Q: The target is TnpV protein from Desulfitobacteriaceae, possibly just one domain of it: MKKHIADKKSGISYTRNGDYHISGLDSQKQEYEIRRFGREHLQYLKENQPMMYTEFLLSGRINAYLHEVDIKAMEMINRLVREYSLQQGVTEQLKAKNQMEWVGRMNNIRNAVEEVVRNEITS

The starting binder is a nanobody: QVQLQESGGGVVGPGGSLRLACAFSGRTFSKYSMAWFRQTPGEERDFVAAIYVILGISSYGDFVEGRFTITRDNAKNTVNLQMNFLKPEDTADYYCAASRGIFFLMSRGYWGQGTQVTVSS

Computed backbone of the complex, before any changes:
């Protein structure tokens, strides 16, 4: 909010621009960060689902949606890495016994999971 | 296309057990990840368990705490949820879901009609 809050007497918040009463759209570029998975999904939408892309763009929800894609992708990666590492025997016990082997196997697991998630959000 | 039919719901006392089944038809079952979700009135669907065809792993919601087991029977085209040590908090409609991927949200998954589980003292 470029101009601070409001007239104390009225208790109303105003944006200076002749139109008070706006907790308006400020120029602050968004609290919706768009990261790698969101950007890859955006490209997929533009190329493969242009109607959905246009609907999100015109409704002003595109950035919030892509941020949610980023969040959901990371949540899934964390869940699958945890479960896949347990299945593969990549445990805290292994880490304590042979940390270098643990790191190598965990990196392979993470790469496999990330590829699965990327393929999902770009198809 | 893909069709899912849940069964096995019912009424049971606290600490009891139920076995839910989901029959899958219409497509090649072995290509689909399968999951169970549950829902109470007025709330969003809660993730219960999944078997993912990719990576060959299963996962469970935190509230499951080792009490439920999801299994897949490719010969019968079914997925089952064995629910043990049931609590009143487990009372919900349970839905089977199928997906070609790892996300089941309504835009990416097929859903059954649900089966009611009631745990009452």
């Amino acid at each position: 909010m470029k101009k601070h809050i409001a007239d104390k007497k009225s208790g109303i918040s105003y944006t200076r621009n002749g139109d008070y009463h706006i907790s308006g759209l400020d120029s602050q570029k968004q609290e919706y960060e768009i990261r790698r998975f969101g950007r890859e999904h955006l490209q997929y939408l533009k190329e493969n689902q242009p109607m959905m892309y246009t609907e999100f763009l015109l409704s002003g929800r595109i950035n919030a949606y892509l941020h949610e894609v980023d969040i959901k992708a990371m949540e899934m990666i964390n869940r699958l890495v945890r479960e896949y590492s347990l299945q593969q025997g990549v445990t805290e016990q292994l880490k304590a016994k042979n940390q270098m082997e643990w790191v190598g196997r965990m990196n392979n697991i993470r790469n496999a999971v990330e590829e699965v998630v990327r393929n999902e959000i770009t198809s | 296309q893909v069709q899912l039919q849940e069964s096995g719901g019912g009424v049971v006392g606290p600490g009891g057990s139920l076995r839910l089944a989901c029959a899958f038809s219409g497509r090649t079952f072995s290509k689909y990840s399968m999951a169970w979700f549950r829902q109470t009135p007025g709330e969003e669907r809660d993730f219960v368990a999944a078997i993912y065809v990719i990576l060959g792993i299963s996962s469970y919601g935190d509230f499951v705490e080792g009490r439920f087991t999801i299994t897949r029977d490719n010969a019968k085209n079914t997925v089952n949820l064995q629910m043990n040590f049931l609590k009143p908090e487990d009372t919900a409609d349970y839905y089977c879901a199928a997906s070609r991927g790892i996300f089941f949200l309504m835009s990416r998954g097929y859903w059954g009609q649900g089966t009611q589980v009631t745990v009452s003292s």

Where do they meet?

A: On a helical surface of the target. The binder's CDR2 lies against Arg79, Leu80, Glu83, Tyr84, Gln87 and Val116, and its CDR3 against Lys72, Met76, Val116, Val117 and Glu120. Nanobody numbering here is simply sequential. All structures and binding changes are computed, with no measurement to confirm them.

Q: Binder Ile54 packs on target Val116, Ser59 on Arg79 and Glu83, and Arg108 forms a salt bridge with Glu120. What does I54L+S59D+R108N do to affinity?

A: Predicted affinity falls sharply, and no reliable pose emerges. Losing the salt bridge and putting an acid beside target Glu83 could both contribute.

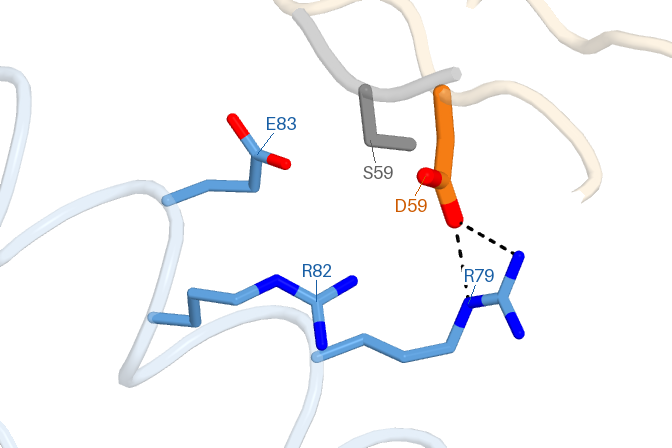
S59D near target Arg79, Arg82 and Glu83, with the old side chain gray, the new one orange and target residues blue. The close-ups each come from a single predicted structure, whose polar contacts are dashed; the discussion ignores those that don't recur across predictions.

Q: Binder Leu55 rests on target Tyr84 and Val116, while Gly101 grazes Glu120. Would L55V+G101Y hurt the grip?

A: Yes, badly, according to the prediction, which finds no dependable pose. Tyrosine may crowd a loop that had only glycine there.

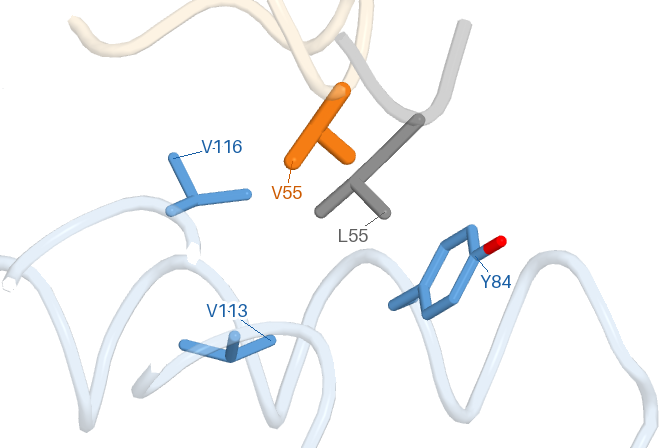
L55V beside target Tyr84, Val113 and Val116.

Q: Imagine G56E+F103Y+R108Y. Binder Gly56's backbone hydrogen-bonds to target Gln87, Phe103 packs on Lys72, Met76 and Glu120, and Arg108 pairs with Glu120. How would affinity compare?

A: It is predicted to be far lower, with the pose uncertain. Adding an acid while removing arginine may suit this glutamate-bearing surface poorly.

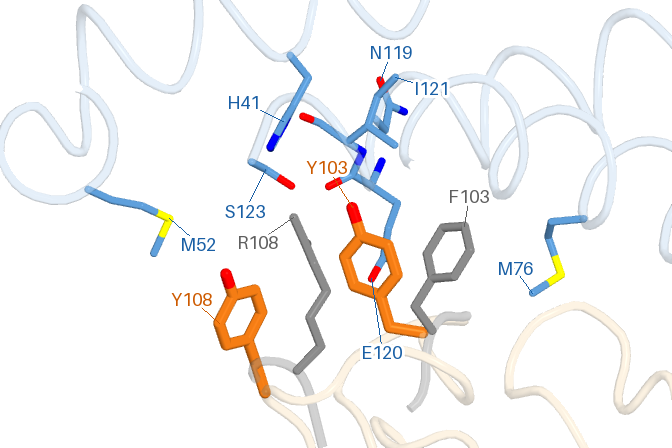
F103Y and R108Y overlaid on the earlier pose, near target His41, Met76 and Glu120.

Q: Binder Ser58 only brushes target Glu83, and Phe103 lies against Lys72, Met76 and Glu120. Does S58N+F103L outperform the starting design?

A: Yes, in the prediction, and it becomes the working design. Asn58 stays peripheral, while Leu103 keeps Met76 and Glu120. The pose shifts, bringing binder Tyr52 to target Met76 and Arg79, although CDR2 leaves Val116. The smaller leucine may let the binder settle better, but neither replacement is tested alone.

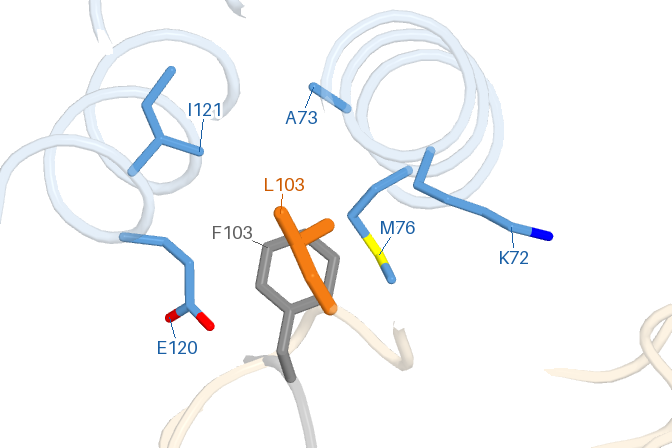
F103L among target Lys72, Ala73, Met76 and Glu120.

Q: Binder Tyr52 now packs on target Met76 and hydrogen-bonds to Arg79; Ser99 and Gly101 skim Glu120. What is the effect of Y52T+S99K+G101H?

A: Computed affinity drops steeply. Without a trustworthy pose, contacts cannot explain why.

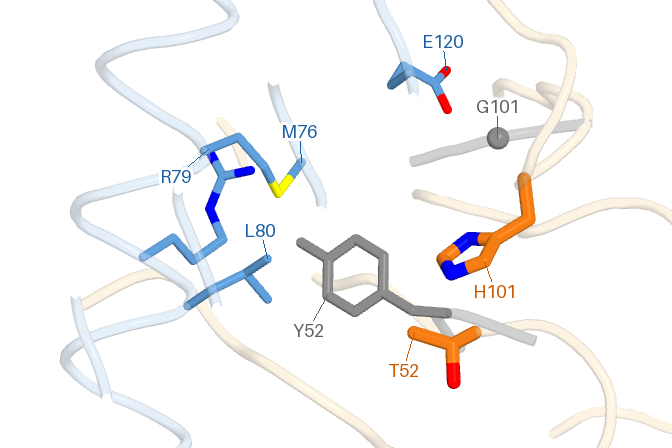
G101H and Y52T overlaid on the earlier pose, near target Met76, Arg79, Leu80 and Glu120.

Q: Would Y52I+I102V weaken binding? It replaces that same tyrosine, plus binder Ile102, which packs on target Met76 and Glu120.

A: No, binding is predicted to improve, and this mutant becomes the working design. Ile52 hardly reaches Leu80, but Val102 nestles against Met76, Leu80 and Val116, keeping a backbone hydrogen bond to Glu120. CDR2 regains Val116 in the shifted pose, while CDR3 loses backbone bonds to Glu68. Compact valine plausibly fits this hydrophobic patch well.

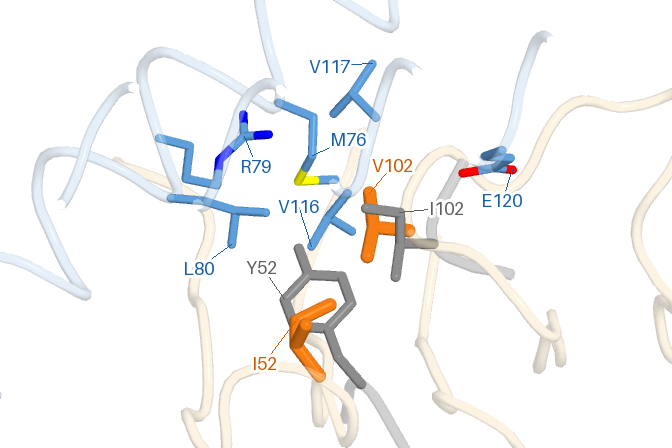
I102V and Y52I near target Met76, Leu80, Val116 and Glu120.

Q: Binder Asn58 grazes target Glu83, Val102 occupies that patch, and Leu103 touches Ala73, Met76, Val117 and Glu120. How would N58T+V102F+L103F compare?

A: Its expected affinity is much lower, with no convincing pose. Two neighboring rings may be too bulky here.

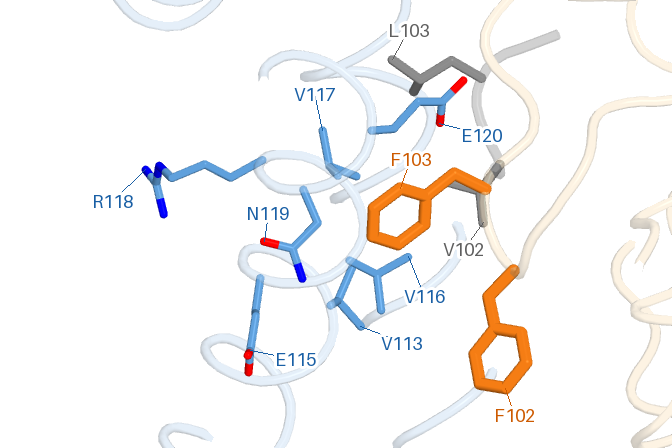
L103F and V102F overlaid on the earlier pose, near target Val116, Val117 and Glu120.

Q: Binder Phe104 makes slight contact with target Glu120, and Leu105 packs on Val69 and Lys72. Does F104Y+L105F beat the working design?

A: No, it is predicted to fall far short. Tyr104 gains hydrogen bonds to Lys72 and Glu75, and Phe105 reaches Ile121. But the shift pulls binder Val102 off Leu80, and Leu103 off Ala73 and Met76. That central packing probably matters more than the additions.

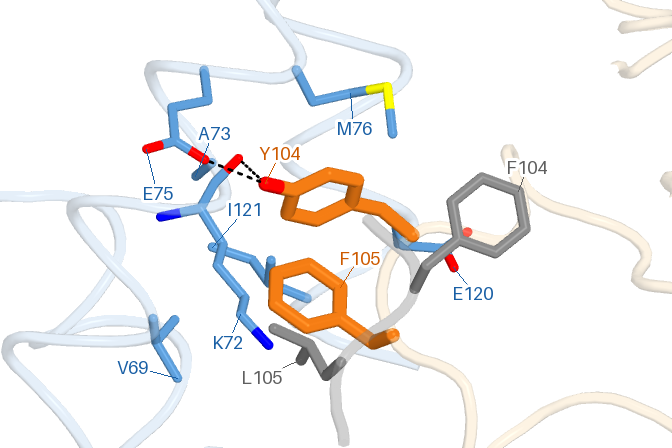
L105F and F104Y near target Val69, Lys72, Glu75 and Ile121.

Q: Binder Ile52 just brushes target Leu80, and Leu103 sits between Ala73, Met76, Val117 and Glu120. What does restoring the originals, I52Y+L103F, do?

A: Predicted affinity decreases. Yet Tyr52 packs on Met76 and Leu80, and Phe103 adds Lys72, which binder Leu105 loses. The contacts offer no clear explanation.

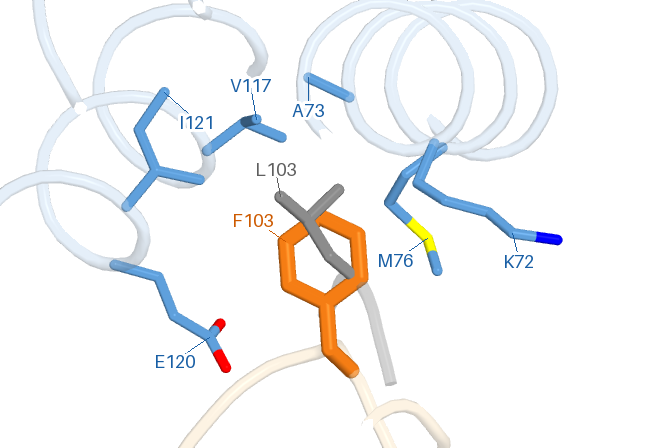
L103F among target Lys72, Ala73, Met76 and Val117.

Q: Binder Leu55 packs on target Leu80 and Tyr84, and Ile57 on Glu83, Tyr84 and Gln87. Would L55E+I57L loosen the grip?

A: No, binding should hold steady in the model, and the working design stays. Glu55 hydrogen-bonds to Tyr84, and Leu57 retains only Tyr84. Losses at target Val116 and Gln87 may be offset by gains at Met76 and Glu68.

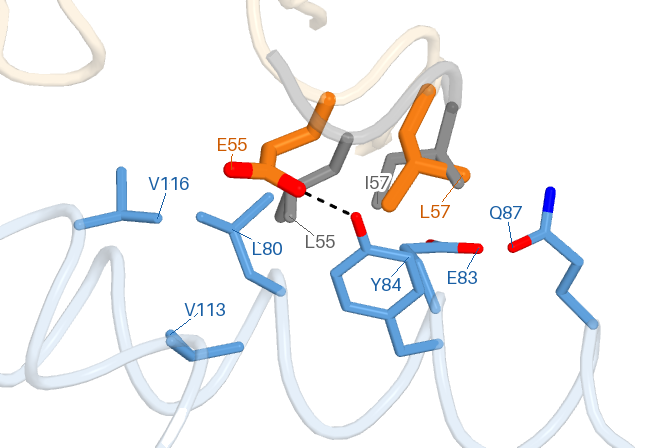
L55E and I57L near target Leu80, Glu83, Tyr84 and Gln87.

Q: Imagine S59I+R108M. Binder Ser59 touches target Arg79 and hydrogen-bonds to Glu83, while Arg108 bonds to the backbones of Glu120 and Ser123. Where would affinity land?

A: Far lower, by prediction. Ile59 adds packing on Met76 and Leu80, but Met108 only skims the target. Both side chains lose their hydrogen bonds, which hydrophobic contact apparently cannot replace.

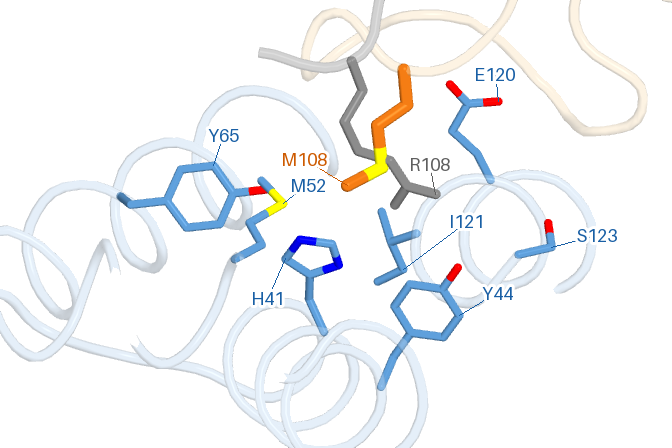
R108M near target His41, Tyr65, Glu120 and Ser123.

Q: Binder Ile54 rests on target Val116, and Leu103 on Ala73, Met76, Val117 and Glu120. Does I54R+L103D outperform the working design?

A: No, predicted binding is far weaker, and the pose is unresolved. Charges on hydrophobic surfaces are probably costly, especially aspartate beside target Glu120.

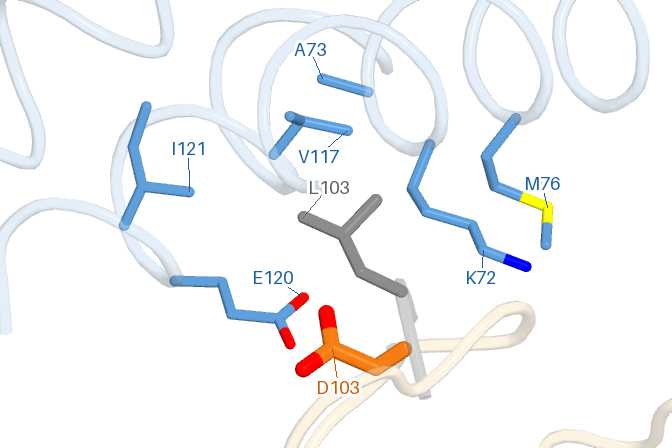
L103D overlaid on the earlier pose, near target Met76, Val117 and Glu120.

Q: What is the effect of I54P+S99G, given binder Ile54's contact with target Val116 and Ser99's light touch on Glu120?

A: Modelled affinity decreases. Pro54 keeps Val116, but Gly99 has no lasting contact, and CDR3 slips off Ala73 and Lys72. Proline restricts a backbone and glycine loosens it, so altered loop shapes may be responsible.

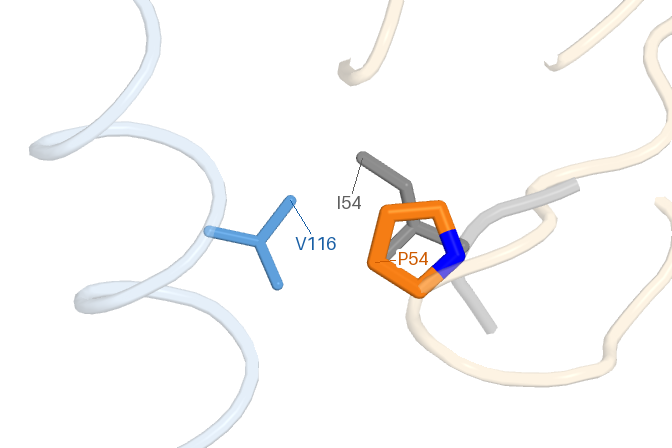
I54P against target Val116.

Q: Would S99R+L103F hurt binding? Binder Ser99 still grazes target Glu120, and Leu103 still packs around Met76.

A: Yes, a large loss is predicted. Arg99 forms a salt bridge with Glu120, but Phe103 scarcely meets Met76, and binder Val102 leaves Leu80. The charge pair seems not to repay the disturbed packing.

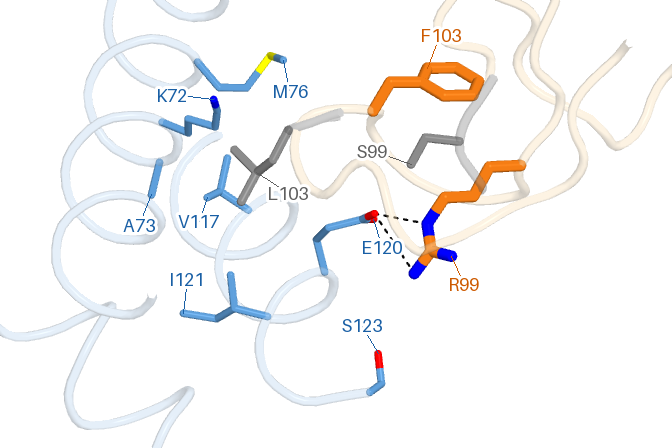
L103F and S99R near target Met76, Val117 and Glu120.

Q: Imagine I52F+I54F+L55E. Binder Ile52 brushes target Leu80, Ile54 packs on Val116, and Leu55 on Leu80 and Tyr84. How would affinity compare?

A: It is predicted to be higher, so these replacements are kept. Phe52 covers Met76 and Leu80, Phe54 holds Val116, and Glu55 has no steady partner. In the shifted pose, binder Arg108 trades Glu120 and Ser123 for Gln49 and Tyr65. The rings probably cover the hydrophobic surface better, though their separate contributions are unknown.

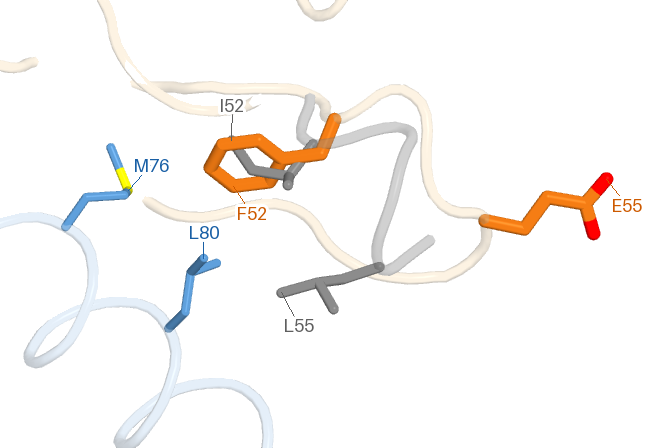
L55E and I52F near target Met76 and Leu80, with the old binder overlaid on the new pose.

Q: Which design is best overall?

A: That last mutant, with a confidently modelled interface and predicted binding far better than at the start. It carries Y52F+I54F+L55E+S58N+I102V+F103L: QVQLQESGGGVVGPGGSLRLACAFSGRTFSKYSMAWFRQTPGEERDFVAAIFVFEGINSYGDFVEGRFTITRDNAKNTVNLQMNFLKPEDTADYYCAASRGVLFLMSRGYWGQGTQVTVSS

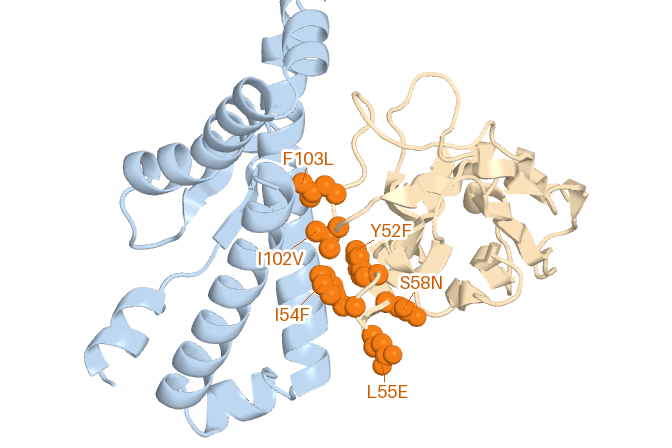
The final complex, with the target pale blue, the binder pale orange and side chains that differ from the start as orange spheres.

Q: What does this target want from a binder?

A: The predictions favor hydrophobic cover over target Ala73, Met76, Leu80 and Val116. In the best design, compact Val102 and Leu103 supply it from CDR3, their backbones bonding to target Glu120, alongside Phe52 and Phe54 from CDR2. Binder Ile57 and Leu105 extend the packing to target Tyr84 and Val69, while position 55 tolerates glutamate.

Around that core, they favor hydrogen-bonding side chains: binder Ser59 for target Glu83, Ser99 for Glu120, Ser107 for Glu68, and Arg108 for Gln49 and Tyr65. The binder's framework Asp62 adds a salt bridge to target Arg82.

They disfavor rings at binder positions 102 and 103, bulk at 101, charges on the hydrophobic patch and removal of Arg108, although all of these appeared alongside other replacements. Be wary, too, of new contacts that pull CDR3 away from target Met76 and Leu80.